User: I have a starting nanobody (VHH) design against a YlxR family protein from a Clostridiaceae bacterium.

Target: MCAGCRERFEKTSMIRVARSPEGSAMYDPTKRITGRGAYLCYNRKCIDIARKRRALERALKVNIPDSLWEELGRALEEHTADEVIGSDCRSNTK

Starting binder: QVQLVETGGGLVQPGGSLRLSCTASGFTISDNLMTWYRQAPGKQRELVAVITPTGRYANYTDSVRGRFTISRDNTKNMVYLQMNSLKPEDTAVYYCNVYGSNSWGQGTQVTVSS

Predicted complex (target, then binder):
């Protein structure tokens, strides 16, 4: 479920934020970090809604620094096109 | 009502070009990562291209890289796919979508045949 819009999508089709074993939140573009995760659509409004509502803080039970929110917004504009194509190619090899 | 309508498909000879259009209604595309997929007969729908919300960055699967160009016009709420150097292997129904959505339009048929 997206933490912003609360719609249900496949986790492979959403942005993942993982909680590290040390208790910090991390953007997980490869979706390989083990542990608790929260998910957002590849959508600016969903990121903004989740930030306003502290949805990642509730889902992960850790503080979410402003730098992480800014990283998610930047990644949406600069990196997700590459990440989406790369992720889809990996699913095709299996 | 959220709707995506694909147009611009047709029959074209190998080496030809087509430009597909996608018109969105019921929502604005400007916040979304937008995509084109295609589905050939008897095959699964596959991702072809993706473009970021502002249109500043795009990427493509290897099979179409260098031949296809995705673009968007957020003021018109439209997404495009320019397809050049078309091959018979590109024959498929083409769909635009919001990345991650399982709500699909009717698509537009592209047929590349001599």
């Amino acid at each position: 479920m997206c933490a912003g819009c609360r719609e249900r999508f496949e986790k492979t089709s959403m942005i993942r934020v993982a909680r590290s074993p040390e208790g910090s939140a991390m953007y997980d573009p490869t979706k390989r970090i083990t542990g608790r995760g929260a998910y957002l659509c590849y959508n600016r409004k969903c990121i903004d809604i989740a930030r306003k509502r502290r949805a990642l803080e509730r889902a992960l039970k850790v503080n979410i620094p402003d730098s992480l929110w800014e990283e998610l917004g930047r990644a949406l504009e600069e990196h997700t096109a590459d990440e989406v194509i790369g992720s889809d190619c990996r699913s095709n090899t299996k | 009502q959220v709707q995506l309508v694909e147009t611009g498909g047709g029959l074209v000879q190998p080496g030809g070009s087509l430009r597909l259009s996608c018109t969105a209604s019921g929502f604005t595309i400007s916040d979304n990562l937008m995509t084109w997929y295609r589905q050939a007969p008897g095959k699964q729908r596959e991702l072809v291209a993706v473009i970021t919300p502002t249109g500043r960055y795009a990427n493509y699967t290897d099979s179409v890289r260098g031949r296809f160009t995705i673009s968007r016009d957020n003021t018109k709420n439209m997404v495009y796919l320019q397809m050049n150097s078309l091959k018979p292997e590109d024959t498929a129904v083409y769909y635009c979508n919001v990345y991650g959505s399982n709500s699909w339009g009717q698509g537009t048929q592209v047929t590349v045949s001599s």

How does it sit on the target?

Expert: It lies mostly against a helical stretch of the target. Binder Thr52, Pro53, Thr54 and Tyr57, in CDR2, gather around target Glu77, while binder Val50, Asn59 and framework Leu47 cover the surface from Ala81 to Asp88. In CDR1, binder Asp31, Asn32 and Leu33 hydrogen-bond along target Tyr42 to Arg44, and Asp31 forms a salt bridge with target Lys45. From CDR3, Tyr99 touches target Ser13, Tyr42 and Val84.

All structures and binding effects here are computed, with no experimental measurement behind them. Numbering is sequential along each chain, not an antibody scheme. Each mutant is built from and compared with the best design so far, called the reference.

User: What do the binder replacements Thr52Ile and Pro53Phe do together?

Expert: Predicted affinity decreases, so the starting design remains the reference. Thr52 rests against target Glu77, and Pro53 against Leu76 and Glu77. The mutant cannot be placed reliably, leaving its contacts unknown. Larger side chains may crowd the helix, and losing proline may loosen the loop.

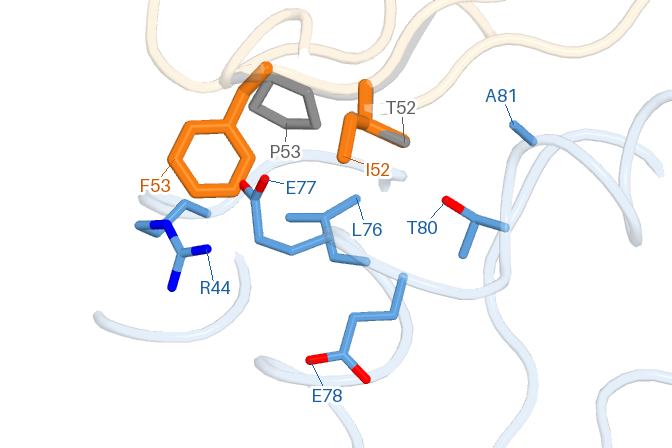
Thr52Ile and Pro53Phe laid onto the earlier pose near target Arg44, Leu76, Glu77 and Thr80, with old side chains gray, new ones orange and target residues blue. Each close-up shows one of several predicted models, with close polar atoms joined by dashes; the text counts only contacts that most of the models share.

User: What about Thr52Val with Ser101Trp?

Expert: This mutant ranks higher and becomes the reference. Valine, close to threonine in shape, keeps the contact with target Glu77. In CDR3, Ser101 has no steady partner, whereas tryptophan reaches target Phe9, plausibly burying aromatic surface. Binder Asp31 also gains contact with target Arg44, and binder Leu47 with target Val84. This comparison cannot divide the credit between the replacements.

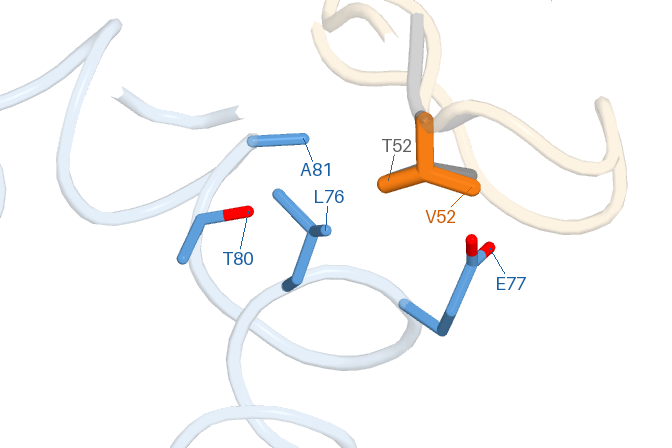
Thr52Val beside target Leu76, Glu77, Thr80 and Ala81.

User: How do Tyr57Gln and Tyr99Ser fare?

Expert: Computed binding goes down sharply, and neither is kept. In the reference, Tyr57 lies against target Glu77 and Glu78, and Tyr99 spans Ser13, Tyr42 and Val84. No dependable pose emerges for the mutant. Serine is probably too small to bridge those loop and helix residues, though either replacement could be responsible.

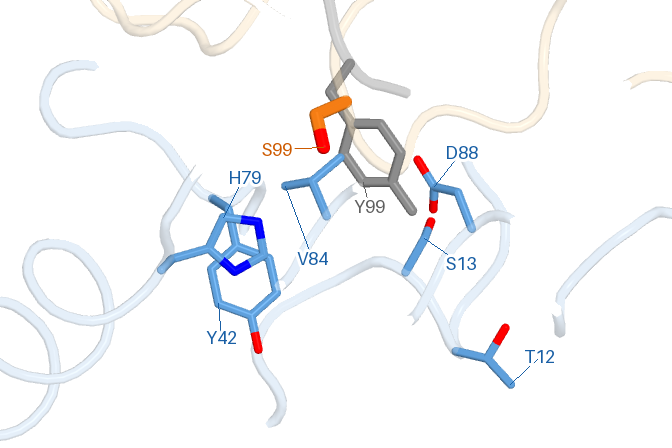
Tyr99Ser among target residues including Ser13, Tyr42 and Val84.

User: And Pro53Leu with Thr54Arg?

Expert: The pair underperforms in silico and is dropped. Leu53 still meets target Glu77 but loses proline's contact with Leu76. Thr54 hydrogen-bonds to Glu77 through both backbone and side chain, while Arg54 only grazes it. An opposite charge looks attractive beside a glutamate, but here it apparently does not make up for those close hydrogen bonds.

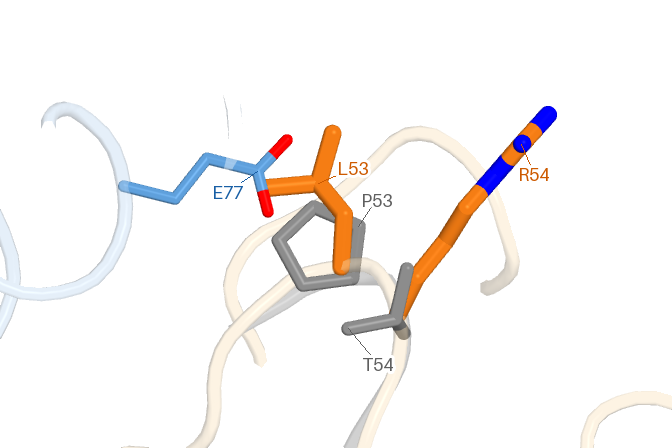
Pro53Leu and Thr54Arg near target Glu77, with the old binder laid onto the new pose.

User: What happens with Ala58Gly?

Expert: Predicted affinity is essentially unchanged, and the reference keeps alanine. This CDR2 residue only brushes target Ala81, and glycine has no consistent contact, so the methyl group seems to contribute little to the interface.

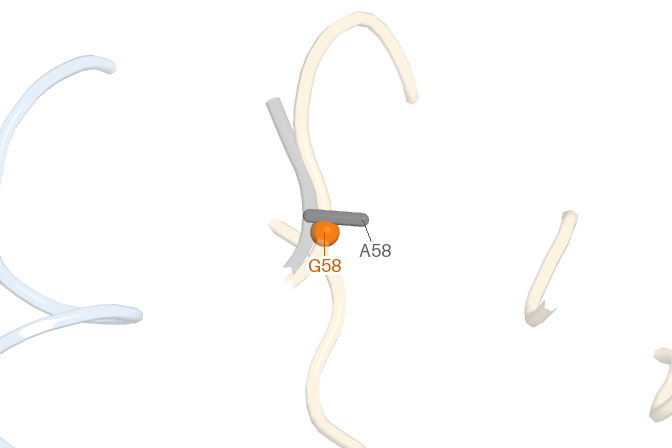
Ala58Gly, with no target residue close enough to be drawn.

User: What is the effect of Val52Gln?

Expert: It is predicted to impair binding severely, so valine stays. Val52 sits against target Glu77, and with glutamine the binder has no trustworthy placement. Since threonine and valine both fit, the likely explanation is a tight space that suits a short, branched side chain better than a long, polar one.

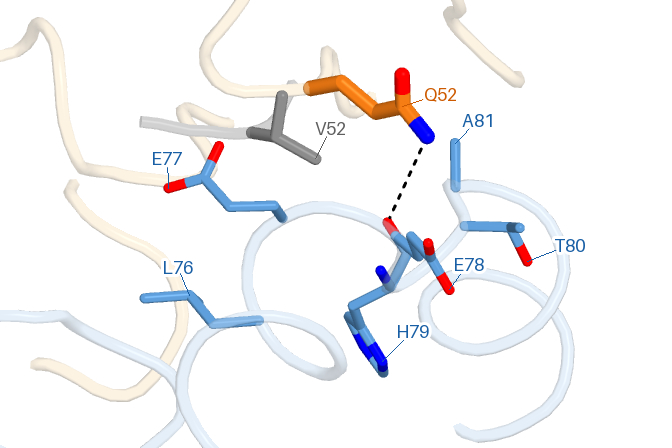
Val52Gln beside the target stretch from Leu76 to Ala81.

User: How does Thr54Ser compare?

Expert: Computed binding goes up, and Ser54 enters the reference. Serine preserves the backbone and side-chain hydrogen bonds to target Glu77 while giving up threonine's packing against it. The hydroxyl thus appears to be the useful part of the side chain, although the contacts do not explain why removing the methyl helps.

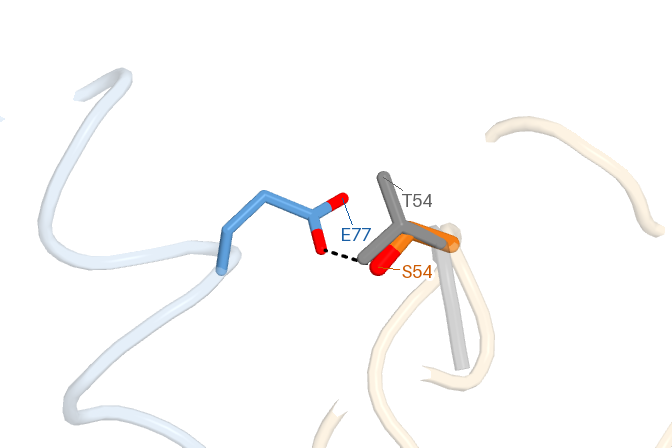
Thr54Ser next to target Glu77.

User: What about Asn32Tyr together with Asn59Val?

Expert: This mutant ranks far lower and is set aside. Binder Asn32 hydrogen-bonds to target Asn43, while binder Asn59 hydrogen-bonds to Asp82 and lies against Ala81 and Ile85. The mutant's pose is too uncertain to read. Valine cannot make a side-chain hydrogen bond and tyrosine may be too bulky, but their effects are not separated here.

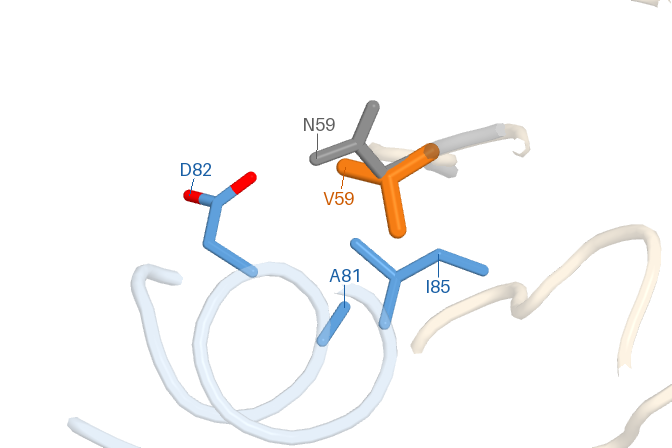
Asn59Val near target Ala81, Asp82 and Ile85.

User: And Asn32Ser?

Expert: Predicted affinity increases, making this the new reference. Serine retains the hydrogen bond to target Asn43, and elsewhere binder Tyr57 gains contact with target Ala81. A shorter polar side chain may let CDR1 settle more comfortably while keeping the same partner.

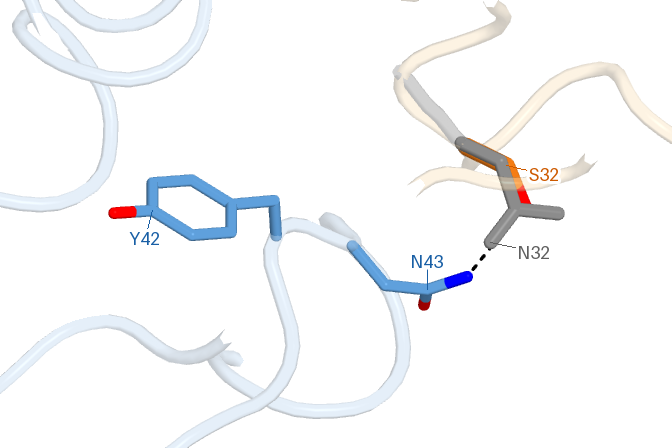
Asn32Ser beside target Tyr42 and Asn43.

User: What does Trp101Ser do?

Expert: It ranks lower, so tryptophan is retained. The broad indole ring lies against target Phe9, which serine scarcely reaches. Because this reverses one earlier replacement alone, it shows that Trp101 contributes to predicted binding in its own right, probably by covering that hydrophobic loop residue.

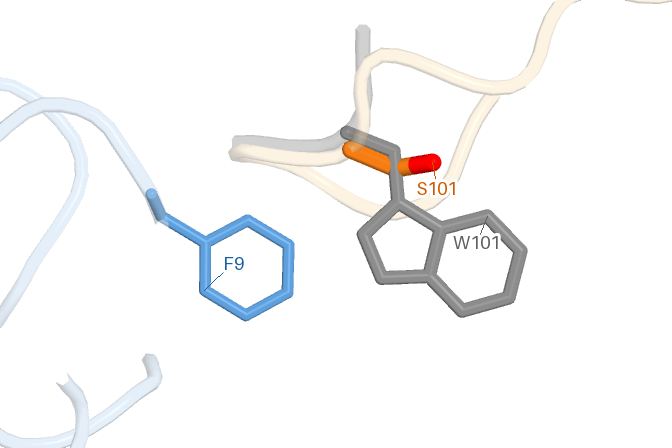
Trp101Ser next to target Phe9.

User: How about Val50Phe with Tyr57Val?

Expert: Predicted affinity decreases steeply, and the reference stands. Val50 nestles against target Ala81, Val84 and Ile85, while Tyr57 by now contacts Ala81 and Asp82, with a hydrogen bond to the latter. The mutant yields no reliable arrangement. Phenylalanine may overfill the space against the helix, though losing the tyrosine could also matter.

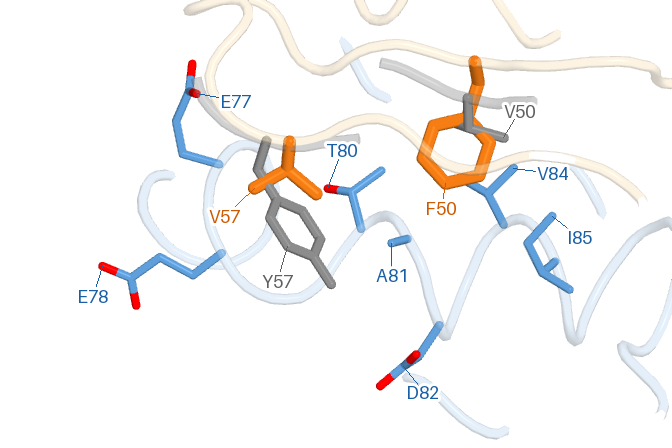
Val50Phe and Tyr57Val along target residues including Glu77, Ala81, Asp82, Val84 and Ile85.

User: What happens with Leu33Thr?

Expert: The mutant underperforms badly in silico and is discarded. Leu33 shares a backbone hydrogen bond with target Tyr42 and fits its side chain against Tyr42 and Thr80. With threonine, no convincing pose is found. The backbone bond remains chemically possible, which suggests that leucine's hydrophobic reach is what is missed.

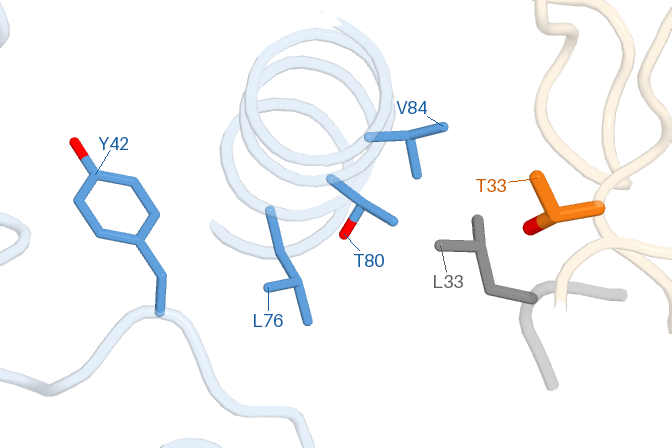
Leu33Thr among target Tyr42, Leu76, Thr80 and Val84.

User: And Leu33His combined with Pro53Thr?

Expert: Computed binding goes down by a wide margin, so neither carries forward. The pair alters both leucine's contact with target Tyr42 and Thr80 and proline's with Leu76 and Glu77, and the new contacts cannot be determined. Making these nonpolar positions more polar may be the cost, with the share of each unknown.

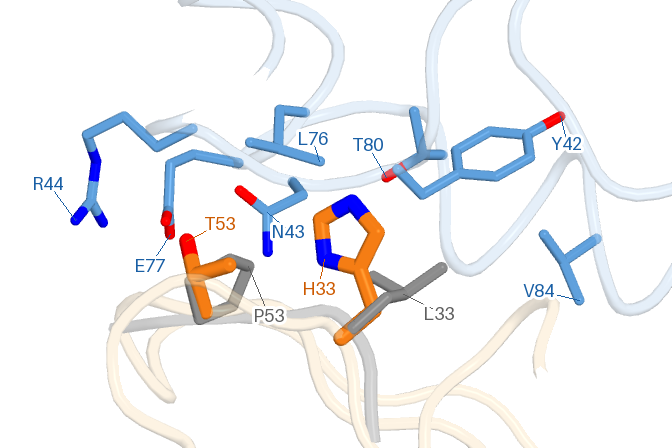
Leu33His and Pro53Thr laid onto the earlier pose, near target Tyr42, Leu76, Glu77 and Thr80.

User: How do Ser30Lys and Tyr57Val fare?

Expert: Together they are predicted to improve binding, and both join the reference. Ser30 in CDR1 has no stable contact, and lysine only skims target Arg44. Val57 gives up tyrosine's close fit with target Ala81 and Asp82, hydrogen bond included, and merely brushes Glu77 and Ala81. These contacts do not explain the gain. Still, valine is tolerated here, which points toward Val50Phe as the main problem in the earlier pair.

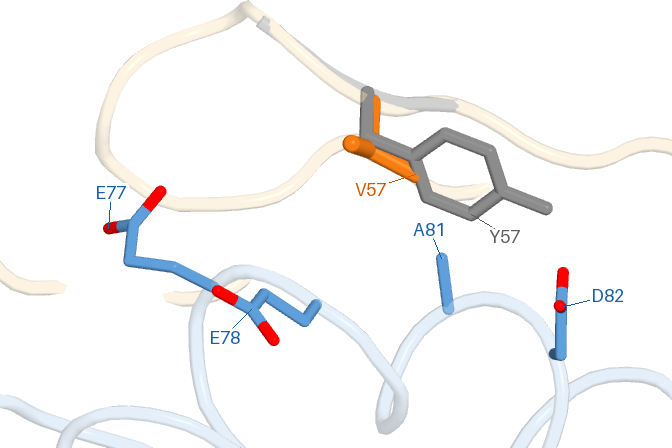
Tyr57Val near target Glu77, Glu78, Ala81 and Asp82.

User: What is the effect of Ser32Tyr?

Expert: It ranks far lower, and serine stays. The hydrogen bond to target Asn43 disappears, tyrosine finds no steady partner, and the binder shifts. Binder Asp31 loses its backbone hydrogen bond to target Arg44 and its packing with Arg44 and Lys45, while binder Val57 moves against Glu77 and Glu78. The ring seems too large, prying CDR1 away.

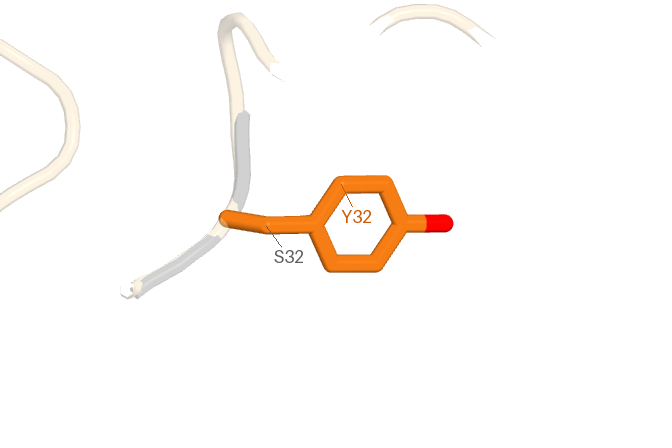
Ser32Tyr with the old binder laid onto the new pose and no target residue close enough to be drawn.

User: What about Leu33Gln?

Expert: Predicted affinity decreases greatly, leaving the reference as it is. Leucine's fit against target Tyr42 and Thr80 gives way to an unresolved pose. Glutamine has ample length but a polar tip, so, taken with threonine and histidine, it suggests that this site needs hydrophobic character as well as reach.

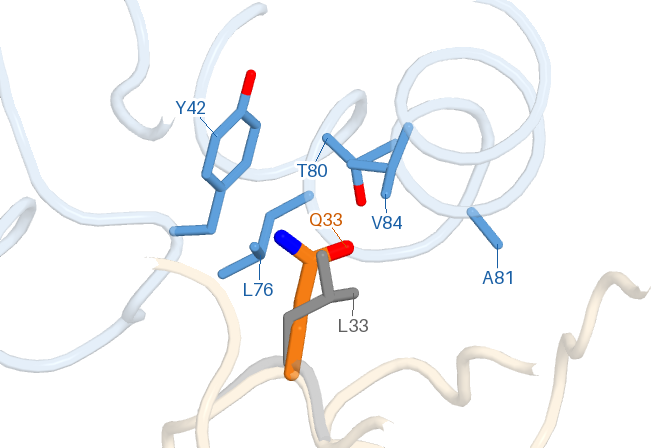
Leu33Gln laid onto the earlier pose, near target Tyr42, Leu76, Thr80, Ala81 and Val84.

User: Which design is best overall?

Expert: The best carries Ser30Lys, Asn32Ser, Thr52Val, Thr54Ser, Tyr57Val and Ser101Trp. It ranks far higher than the start, and its interface is predicted with confidence.

Final binder: QVQLVETGGGLVQPGGSLRLSCTASGFTIKDSLMTWYRQAPGKQRELVAVIVPSGRVANYTDSVRGRFTISRDNTKNMVYLQMNSLKPEDTAVYYCNVYGWNSWGQGTQVTVSS

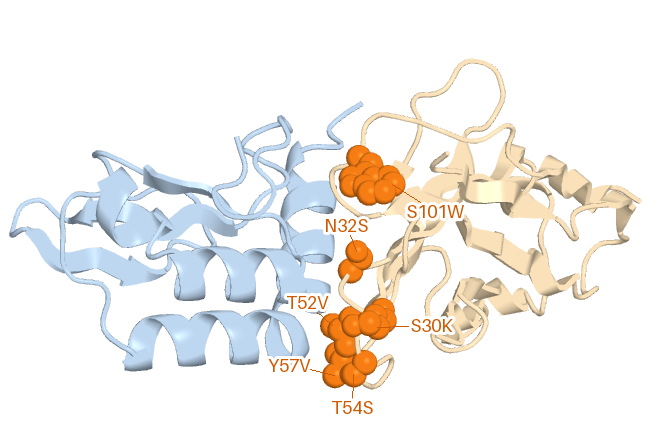
The whole final complex, with the target pale blue, the binder pale orange and side chains that differ from the start as orange spheres.

User: What does this target want from a binder?

Expert: The predictions favor nonpolar coverage of the target's helical face and neighboring Tyr42, supplied by binder Leu33, Leu47, Val50, Val52 and Pro53. They also favor large aromatics in CDR3: Trp101 against target Phe9 and, less certainly because it is never changed alone, Tyr99 across Ser13, Tyr42 and Val84.

Small hydroxyl side chains do best at binder positions 32 and 54, hydrogen-bonding to target Asn43 and Glu77. Binder Asp31 adds a backbone hydrogen bond and a salt bridge to target Arg44, and binder Asn59 a hydrogen bond to Asp82, though neither contribution is isolated. Position 57 does not need a ring.

The predictions disfavor polar residues at binder position 33, tyrosine at 32 and glutamine at 52. On the weaker evidence of paired replacements, they also argue against bulk at 50 or 54 and against replacing Pro53.